Client: This site on a DUF2171 domain-containing protein mixes exposed hydrophobic side chains with backbone groups and acidic residues. How does a 78-residue minibinder cover the greasy parts while satisfying the polar ones?

The target is: MVDVSQIKEHAEVIGADGVHVGTVDHVDGDRIKLTKTDSPSTEDGQGQKHHYLPIGLIAEIEGDTVRLSATGQNAVDLFEEAG

The starting binder is: SSSSELEKLRRNFKNFITFLKKTAEKLRRKGGRKKAAAILRDIYENFKATTANKISDGAAAEYKAMIAEIEEVIKAVE

The two are predicted to dock like this:
């Protein structure tokens, strides 16, 4: 029972396995924009894509922490593709 | 109050189903139905595990129907 209005700016985002994924910048419609300074790095060396999380990926909001349904590794793969 | 909780449940599932459909299309363009299906199934299992213990008796039938819809979305990717 995730309520998007409960997502705090600067909340920590973790994967289903507890691995740190990023930090919430703000809610942008049906997506959450992550801060650039705490976004995962890519190995491709190309210019950055937007680091967005679709709100449907959120499994739970635990205080100041947003936990995803994806593991940290899968979340990283999705960010690079969803951008 | 209980109708408010049901509305939140419906909204969560709508958001999740929307995410699944959009992500499946994007992952297919990168090049692999098999990889896309595996990622989406993992995400769905975690989503299901998180939501299963939060369902009131009054929402059980609707929850089951929404789970069935998600299964169909994932099967279409596989």
């Amino acid at each position: 029972m995730v309520d998007v209005s409960q997502i705090k700016e600067h909340a920590e985002v973790i994967g289903a396995d507890g691995v740190h994924v990023g930090t919430v910048d703000h809610v942008d419609g049906d997506r959450i924009k992550l801060t650039k300074t705490d976004s995962p790095s890519t190995e491709d060396g190309q210019g950055q894509k937007h680091h967005y999380l679709p709100i449907g990926l959120i499994a739970e909001i635990e205080g100041d922490t947003v936990r995803l349904s994806a593991t940290g590794q899968n979340a990283v793969d999705l960010f690079e593709e969803a951008g | 109050s209980s109708s408010s909780e049901l509305e939140k449940l419906r909204r969560n599932f709508k958001n999740f189903i929307t995410f699944l459909k959009k992500t499946a299309e994007k992952l297919r363009r990168k090049g692999g139905r098999k990889k896309a299906a595996a990622i989406l199934r993992d995400i769905y299992e975690n989503f299901k595990a998180t939501t299963a213990n939060k369902i009131s008796d009054g929402a059980a039938a609707e929850y089951k129907a929404m789970i069935a819809e998600i299964e169909e979305v994932i099967k279409a990717v596989e």

Consultant: We can judge swaps against the working design, meaning the best so far. All structures and binding changes here are computed predictions, not laboratory measurements.

Client: The first trial pairs N12F and N15W in the binder's first helix. Asn12 hydrogen-bonds to the backbone of target Met1 and Val2, while Asn15 grazes target Ile55 and Gly56. Harmful or helpful?

Consultant: Harmful, by prediction. Phe12 rests on target Met1, and Trp15 on target Pro54 and Gly56. Losing the backbone hydrogen bonds may outweigh that packing, though either swap could be responsible.

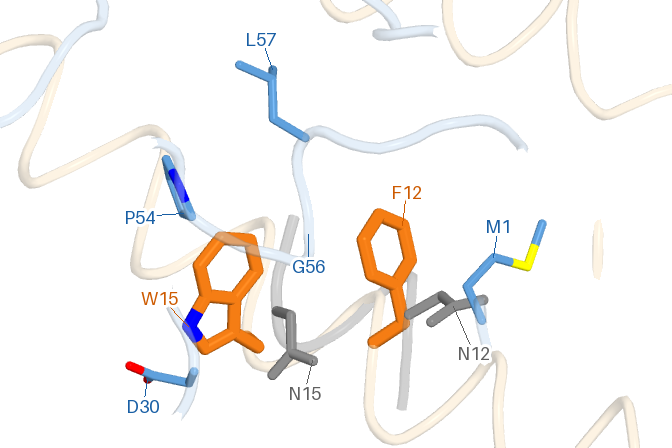
N12F and N15W near target Met1, Pro54 and Gly56, with the old binder overlaid on the new pose, old side chains gray, new ones orange and target residues blue. In every panel, a dashed line is a polar contact in that particular model; the text goes by what most predictions agree on, which may be fewer bonds.

Client: Binder Phe19 lies against target Pro54, Gly56 and Leu57. Does F19H improve binding?

Consultant: No, predicted binding worsens, and no reliable placement emerges. Histidine is probably too small and polar for this hydrophobic patch.

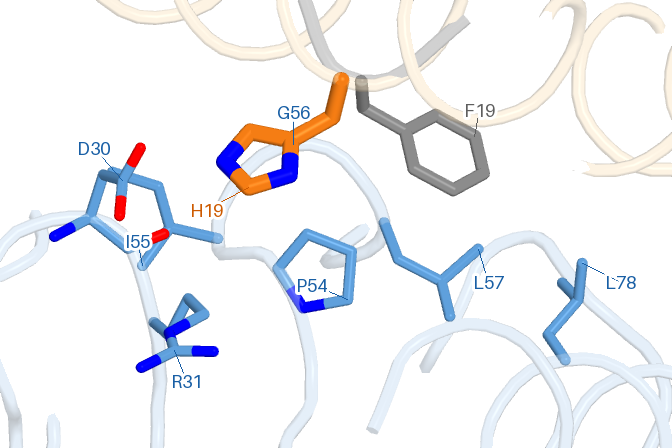
F19H overlaid on the earlier pose, near target Pro54, Gly56 and Leu57.

Client: Binder Lys22 has no consistent target contact. How does K22I rate?

Consultant: Neutral in the predictions, so it is not kept. Isoleucine finds no steady partner either.

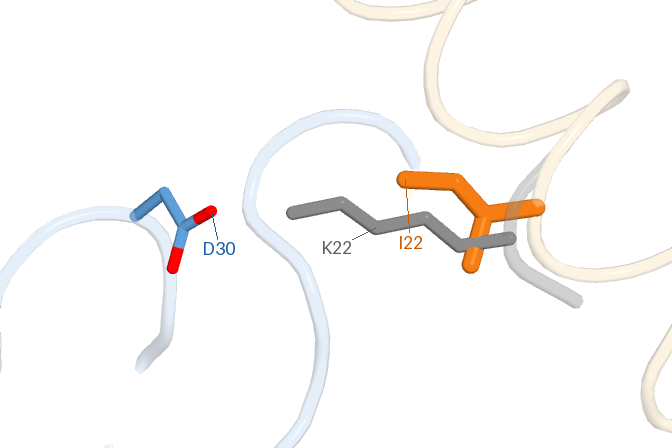
K22I near target Asp30.

Client: N12Q lengthens the binder's amide side chain facing target Met1 and Val2. A stronger or weaker candidate?

Consultant: Stronger, the predictions suggest, and it becomes the working design. Gln12 packs against target Val2 and hydrogen-bonds to the backbones of both Val2 and Ala59. The extra methylene apparently lets it bridge two separate stretches of the target.

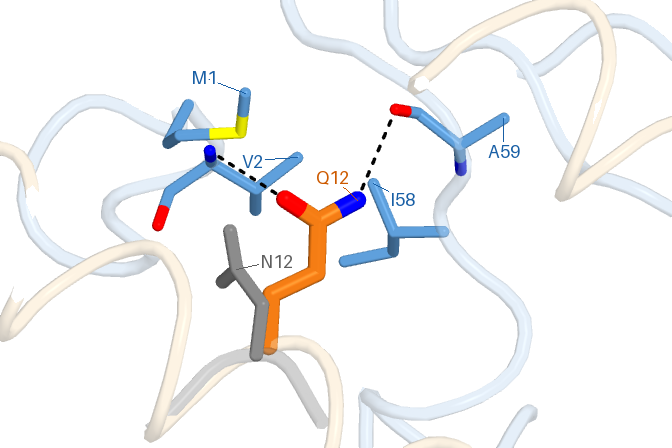
N12Q near target Met1, Val2 and Ala59.

Client: Q12V replaces that bridging glutamine. Is it a gain-of-binding variant?

Consultant: No, it loses predicted binding heavily. Val12 touches only target Met1. Its short, nonpolar side chain can make neither hydrogen bond, which likely explains the drop.

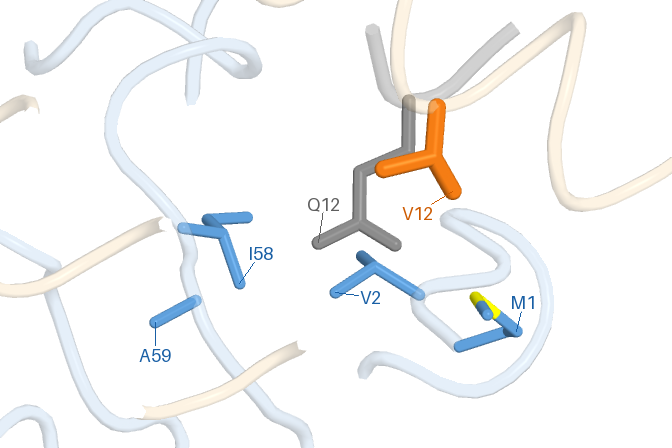
Q12V near target Met1, Val2 and Ala59.

Client: Binder Lys8 touches target Asp3, and Thr50, in the second helix, meets target Ala59 and Glu60. Is K8A with T50E harmful or helpful?

Consultant: Neither; the pair is modelled as roughly neutral and is left behind. Ala8 touches target Met1, while Glu50 keeps target Ala59 and forms a salt bridge with target Arg67. The cost of stripping water from those charges may cancel their attraction.

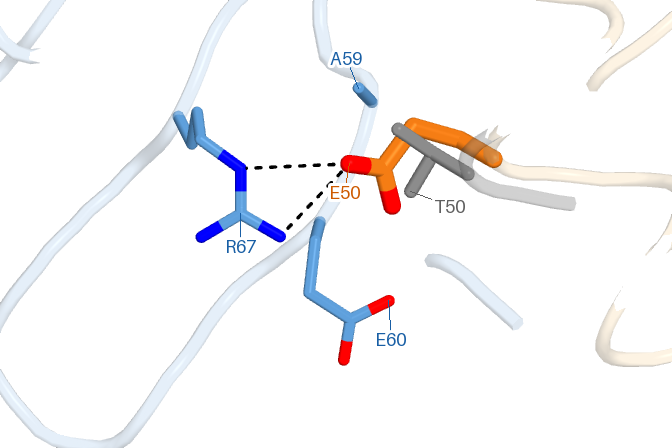
T50E near target Ala59, Glu60 and Arg67.

Client: Binder Asp42 brushes target Ser69, Thr71 and Asn74, and Ile43 sits against target Leu57, Ser69 and Ala70. Does D42R with I43K improve binding?

Consultant: No, predicted binding is far worse, with no trustworthy arrangement of the complex. Two long, positive side chains may be hard to accommodate here, but their effects cannot be separated.

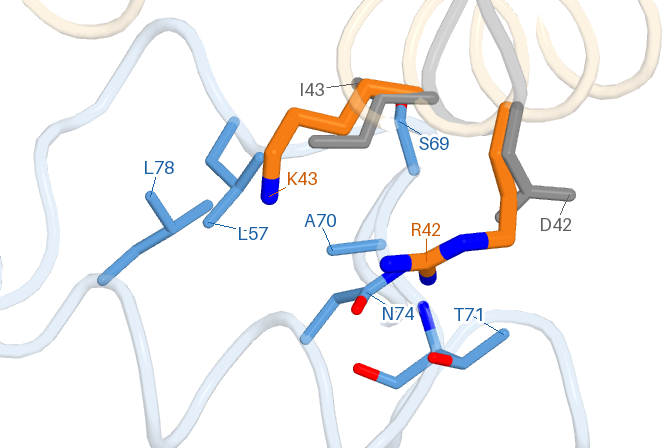
D42R and I43K overlaid on the earlier pose, near target Leu57, Ser69, Ala70 and Asn74.

Client: Binder Lys26, in the first helix, only skims target Glu80. Does K26G help, hurt or do neither?

Consultant: Neither, as computed, and lysine stays. Glycine makes no lasting contact, and there was probably little to lose.

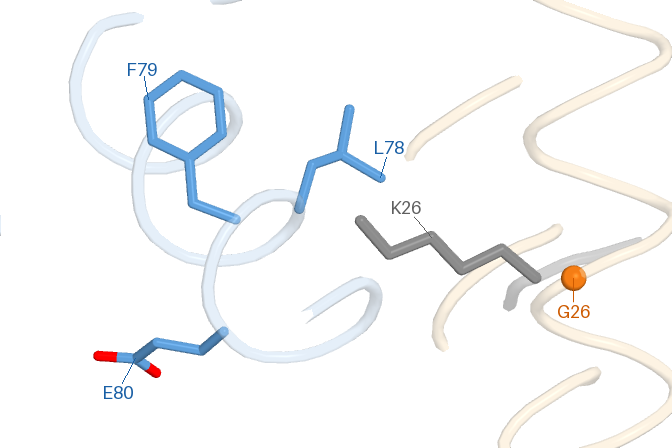
K26G near target Leu78, Phe79 and Glu80.

Client: I43T alone changes the binder residue against target Leu57, Ser69 and Ala70. Stronger or weaker?

Consultant: Stronger by prediction, so it is carried forward. Thr43 keeps Ser69 and Ala70 but leaves Leu57. Elsewhere, binder Leu27 gains target Asp77 and Leu78, and binder Lys35 forms a salt bridge with Asp77. A smaller, more polar residue may let the helices settle better against the target.

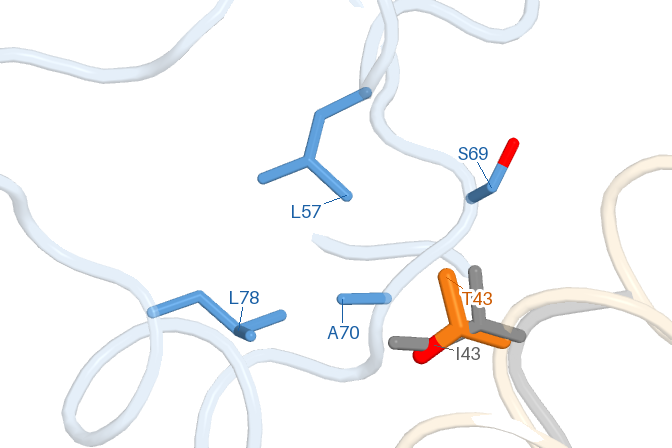
I43T near target Leu57, Ser69 and Ala70.

Client: Binder Lys8 now pairs with target Asp3, Gln12 bridges target Val2 and Ala59, Leu27 covers target Asp77 and Leu78, and Phe47 grazes target Ser69. Do K8Y, Q12L, L27W and F47Y together gain binding?

Consultant: No, the predicted loss is large. Tyr8 and Tyr47 find packing, but the salt bridge goes, Trp27 loses target Leu78, and Leu12 makes only glancing contact. The missing glutamine bonds are a plausible cause, given Q12V, although four swaps leave the blame uncertain.

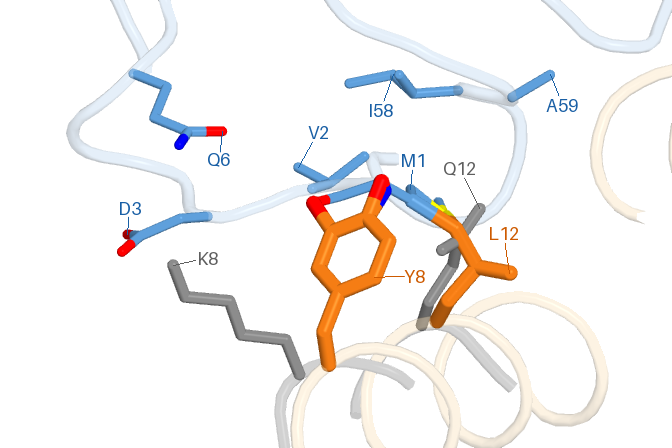
K8Y and Q12L near target Met1, Val2, Asp3 and Ala59.

Client: Binder Lys30 just reaches target Asp77. Binder Asn46 contacts target Ala16 and Ser69, hydrogen-bonding to the latter's backbone. How do you rate K30R with N46S?

Consultant: It hurts predicted binding. Ser46 keeps the hydrogen bond but loses Ala16, Arg30 has no stable partner, and binder Leu27 comes away from target Asp77 and Leu78. Reduced packing may be the cause, through either swap.

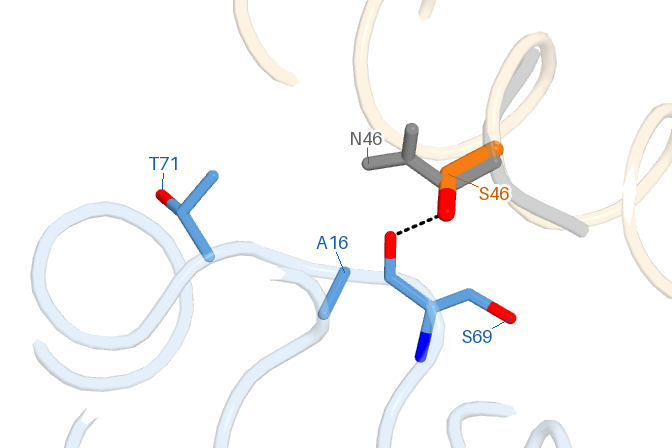
N46S near target Ala16, Ser69 and Thr71.

Client: Binder Lys8 touches target Met1 besides pairing with Asp3, while Ala60, in the binder's third helix, has no regular contact. Is K8L with A60R harmful or helpful?

Consultant: Helpful, as modelled, and both join the working design. Leu8 lies against Met1 and Asp3 without the salt bridge, and Arg60 stays off the interface. Leucine may suit the nonpolar methionine, but neither swap is tested alone.

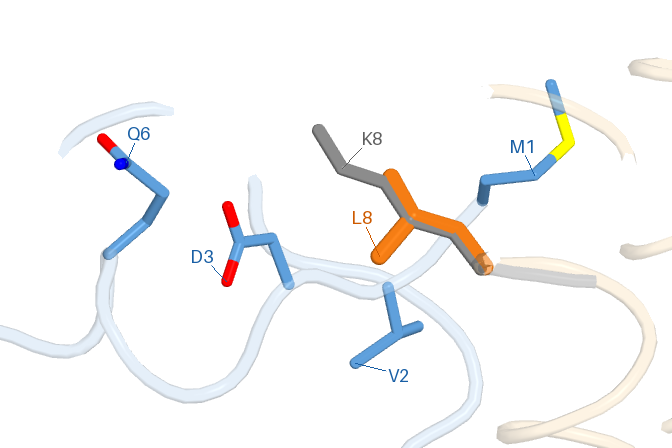
K8L near target Met1 and Asp3.

Client: Binder Leu9 touches target Met1, Phe16 skims target Gly56 and Ser69, Lys22 now pairs with target Asp30, and Ile39 meets target Asn74, Asp77 and Leu78. Do L9Y, F16L, K22Y and I39L improve binding?

Consultant: No, predicted binding falls sharply. The complex is too uncertain to read new contacts from, so the cause is unresolved.

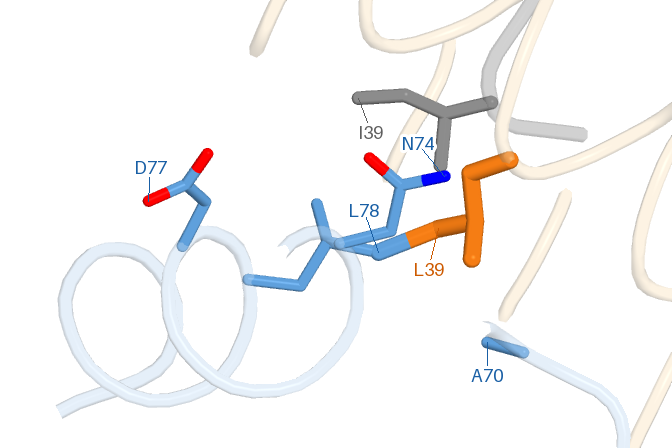
I39L near target Asn74, Asp77 and Leu78.

Client: Binder Lys75, in the third helix, has no steady target partner. Is K75R a stronger or weaker candidate?

Consultant: Neither; it is predicted to be equivalent and is not adopted. Arg75 also stays clear of the target. A hydrogen bond from binder Lys26 to the backbone of target Phe79 disappears at no evident cost.

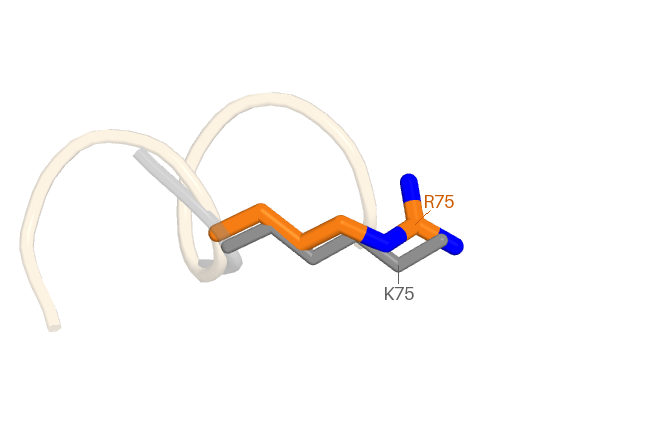
K75R, with no target residue close enough to draw.

Client: Binder Glu5 touches target Met1, and Thr50 meets target Ala59 and Glu60, while binder Ser3 and Glu45 lack steady contacts. Is the combination of S3A, E5R, E45N and T50I a gain-of-binding variant?

Consultant: Yes, it gains predicted binding, and all four are kept. Each position's partners are unchanged, so the contacts do not explain it. Isoleucine may pack better, or shedding negative charge may suit this acidic target.

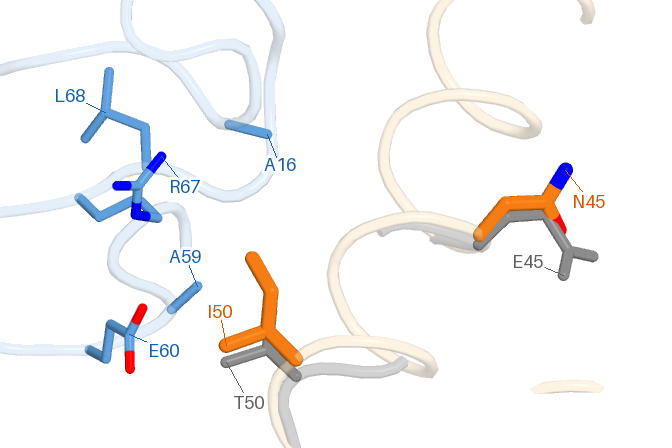
T50I and E45N near target Ala16, Ala59, Glu60 and Arg67.

Client: Binder Gln12 still bonds to target Val2 and Ala59. Is Q12W harmful or helpful?

Consultant: Harmful, according to the predictions. Trp12 covers target Met1, Val2 and Ala59 and hydrogen-bonds to the backbone of target Ile58. Its single donor probably cannot replace an amide that both donates and accepts.

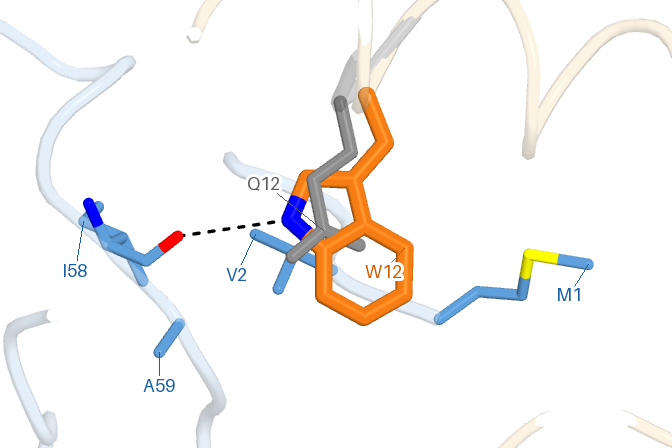
Q12W near target Met1, Val2, Ile58 and Ala59.

Client: Binder Asn15 rests on target Ile55, and Glu72, in the third helix, has no consistent contact. Does N15R with E72A improve binding?

Consultant: No, it is computed to be roughly neutral, and neither swap is retained. Arg15 adds target Val4 without apparent benefit, and Ala72 remains unengaged.

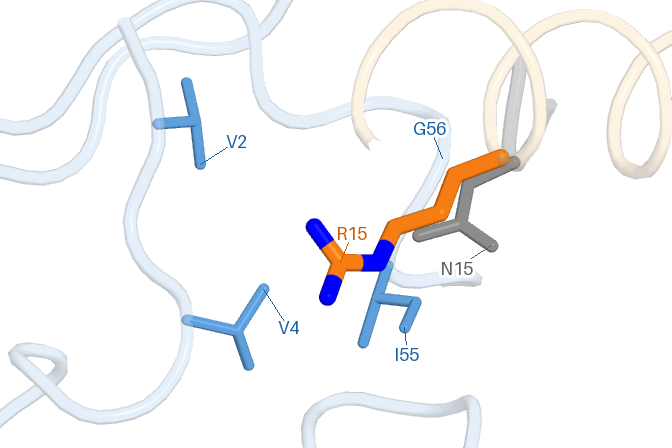
N15R near target Val4 and Ile55.

Client: Which design comes out best overall?

Consultant: The one carrying S3A, E5R, K8L, N12Q, I43T, E45N, T50I and A60R. Its predicted binding is far better than the starting binder's, and its interface is modelled with confidence.

Its sequence is: SSASRLELLRRQFKNFITFLKKTAEKLRRKGGRKKAAAILRDTYNNFKAITANKISDGARAEYKAMIAEIEEVIKAVE

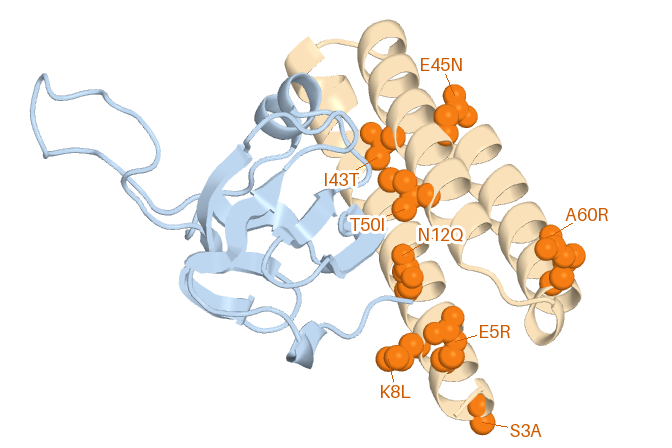
The whole final complex, with the target pale blue, the binder pale orange and side chains that differ from the start as orange spheres.

Client: So what does this target want from a binder?

Consultant: The predictions most clearly favor glutamine at binder position 12, bridging the backbones of target Val2 and Ala59. Along the same helix, they favor Phe19 on the patch around target Pro54 and Leu57, and the best design has Leu8 and Leu9 around target Met1. In the second helix, they prefer a small threonine at 43, against target Ser69 and Ala70.

Other contacts are present but not tested singly. Binder Leu27 and Ile39 cover target Leu78, Asp42 bonds to target Asn74, Asn46 bonds to the backbone of target Ser69, Ile50 rests on target Ala59, and Lys54 pairs with target Glu60.

The predictions argue against hydrophobic replacements at 12, histidine at 19, and paired positive charges at 42 and 43. Extra contacts alone are no guarantee of improvement, especially when they cost hydrogen bonds to the target's backbone.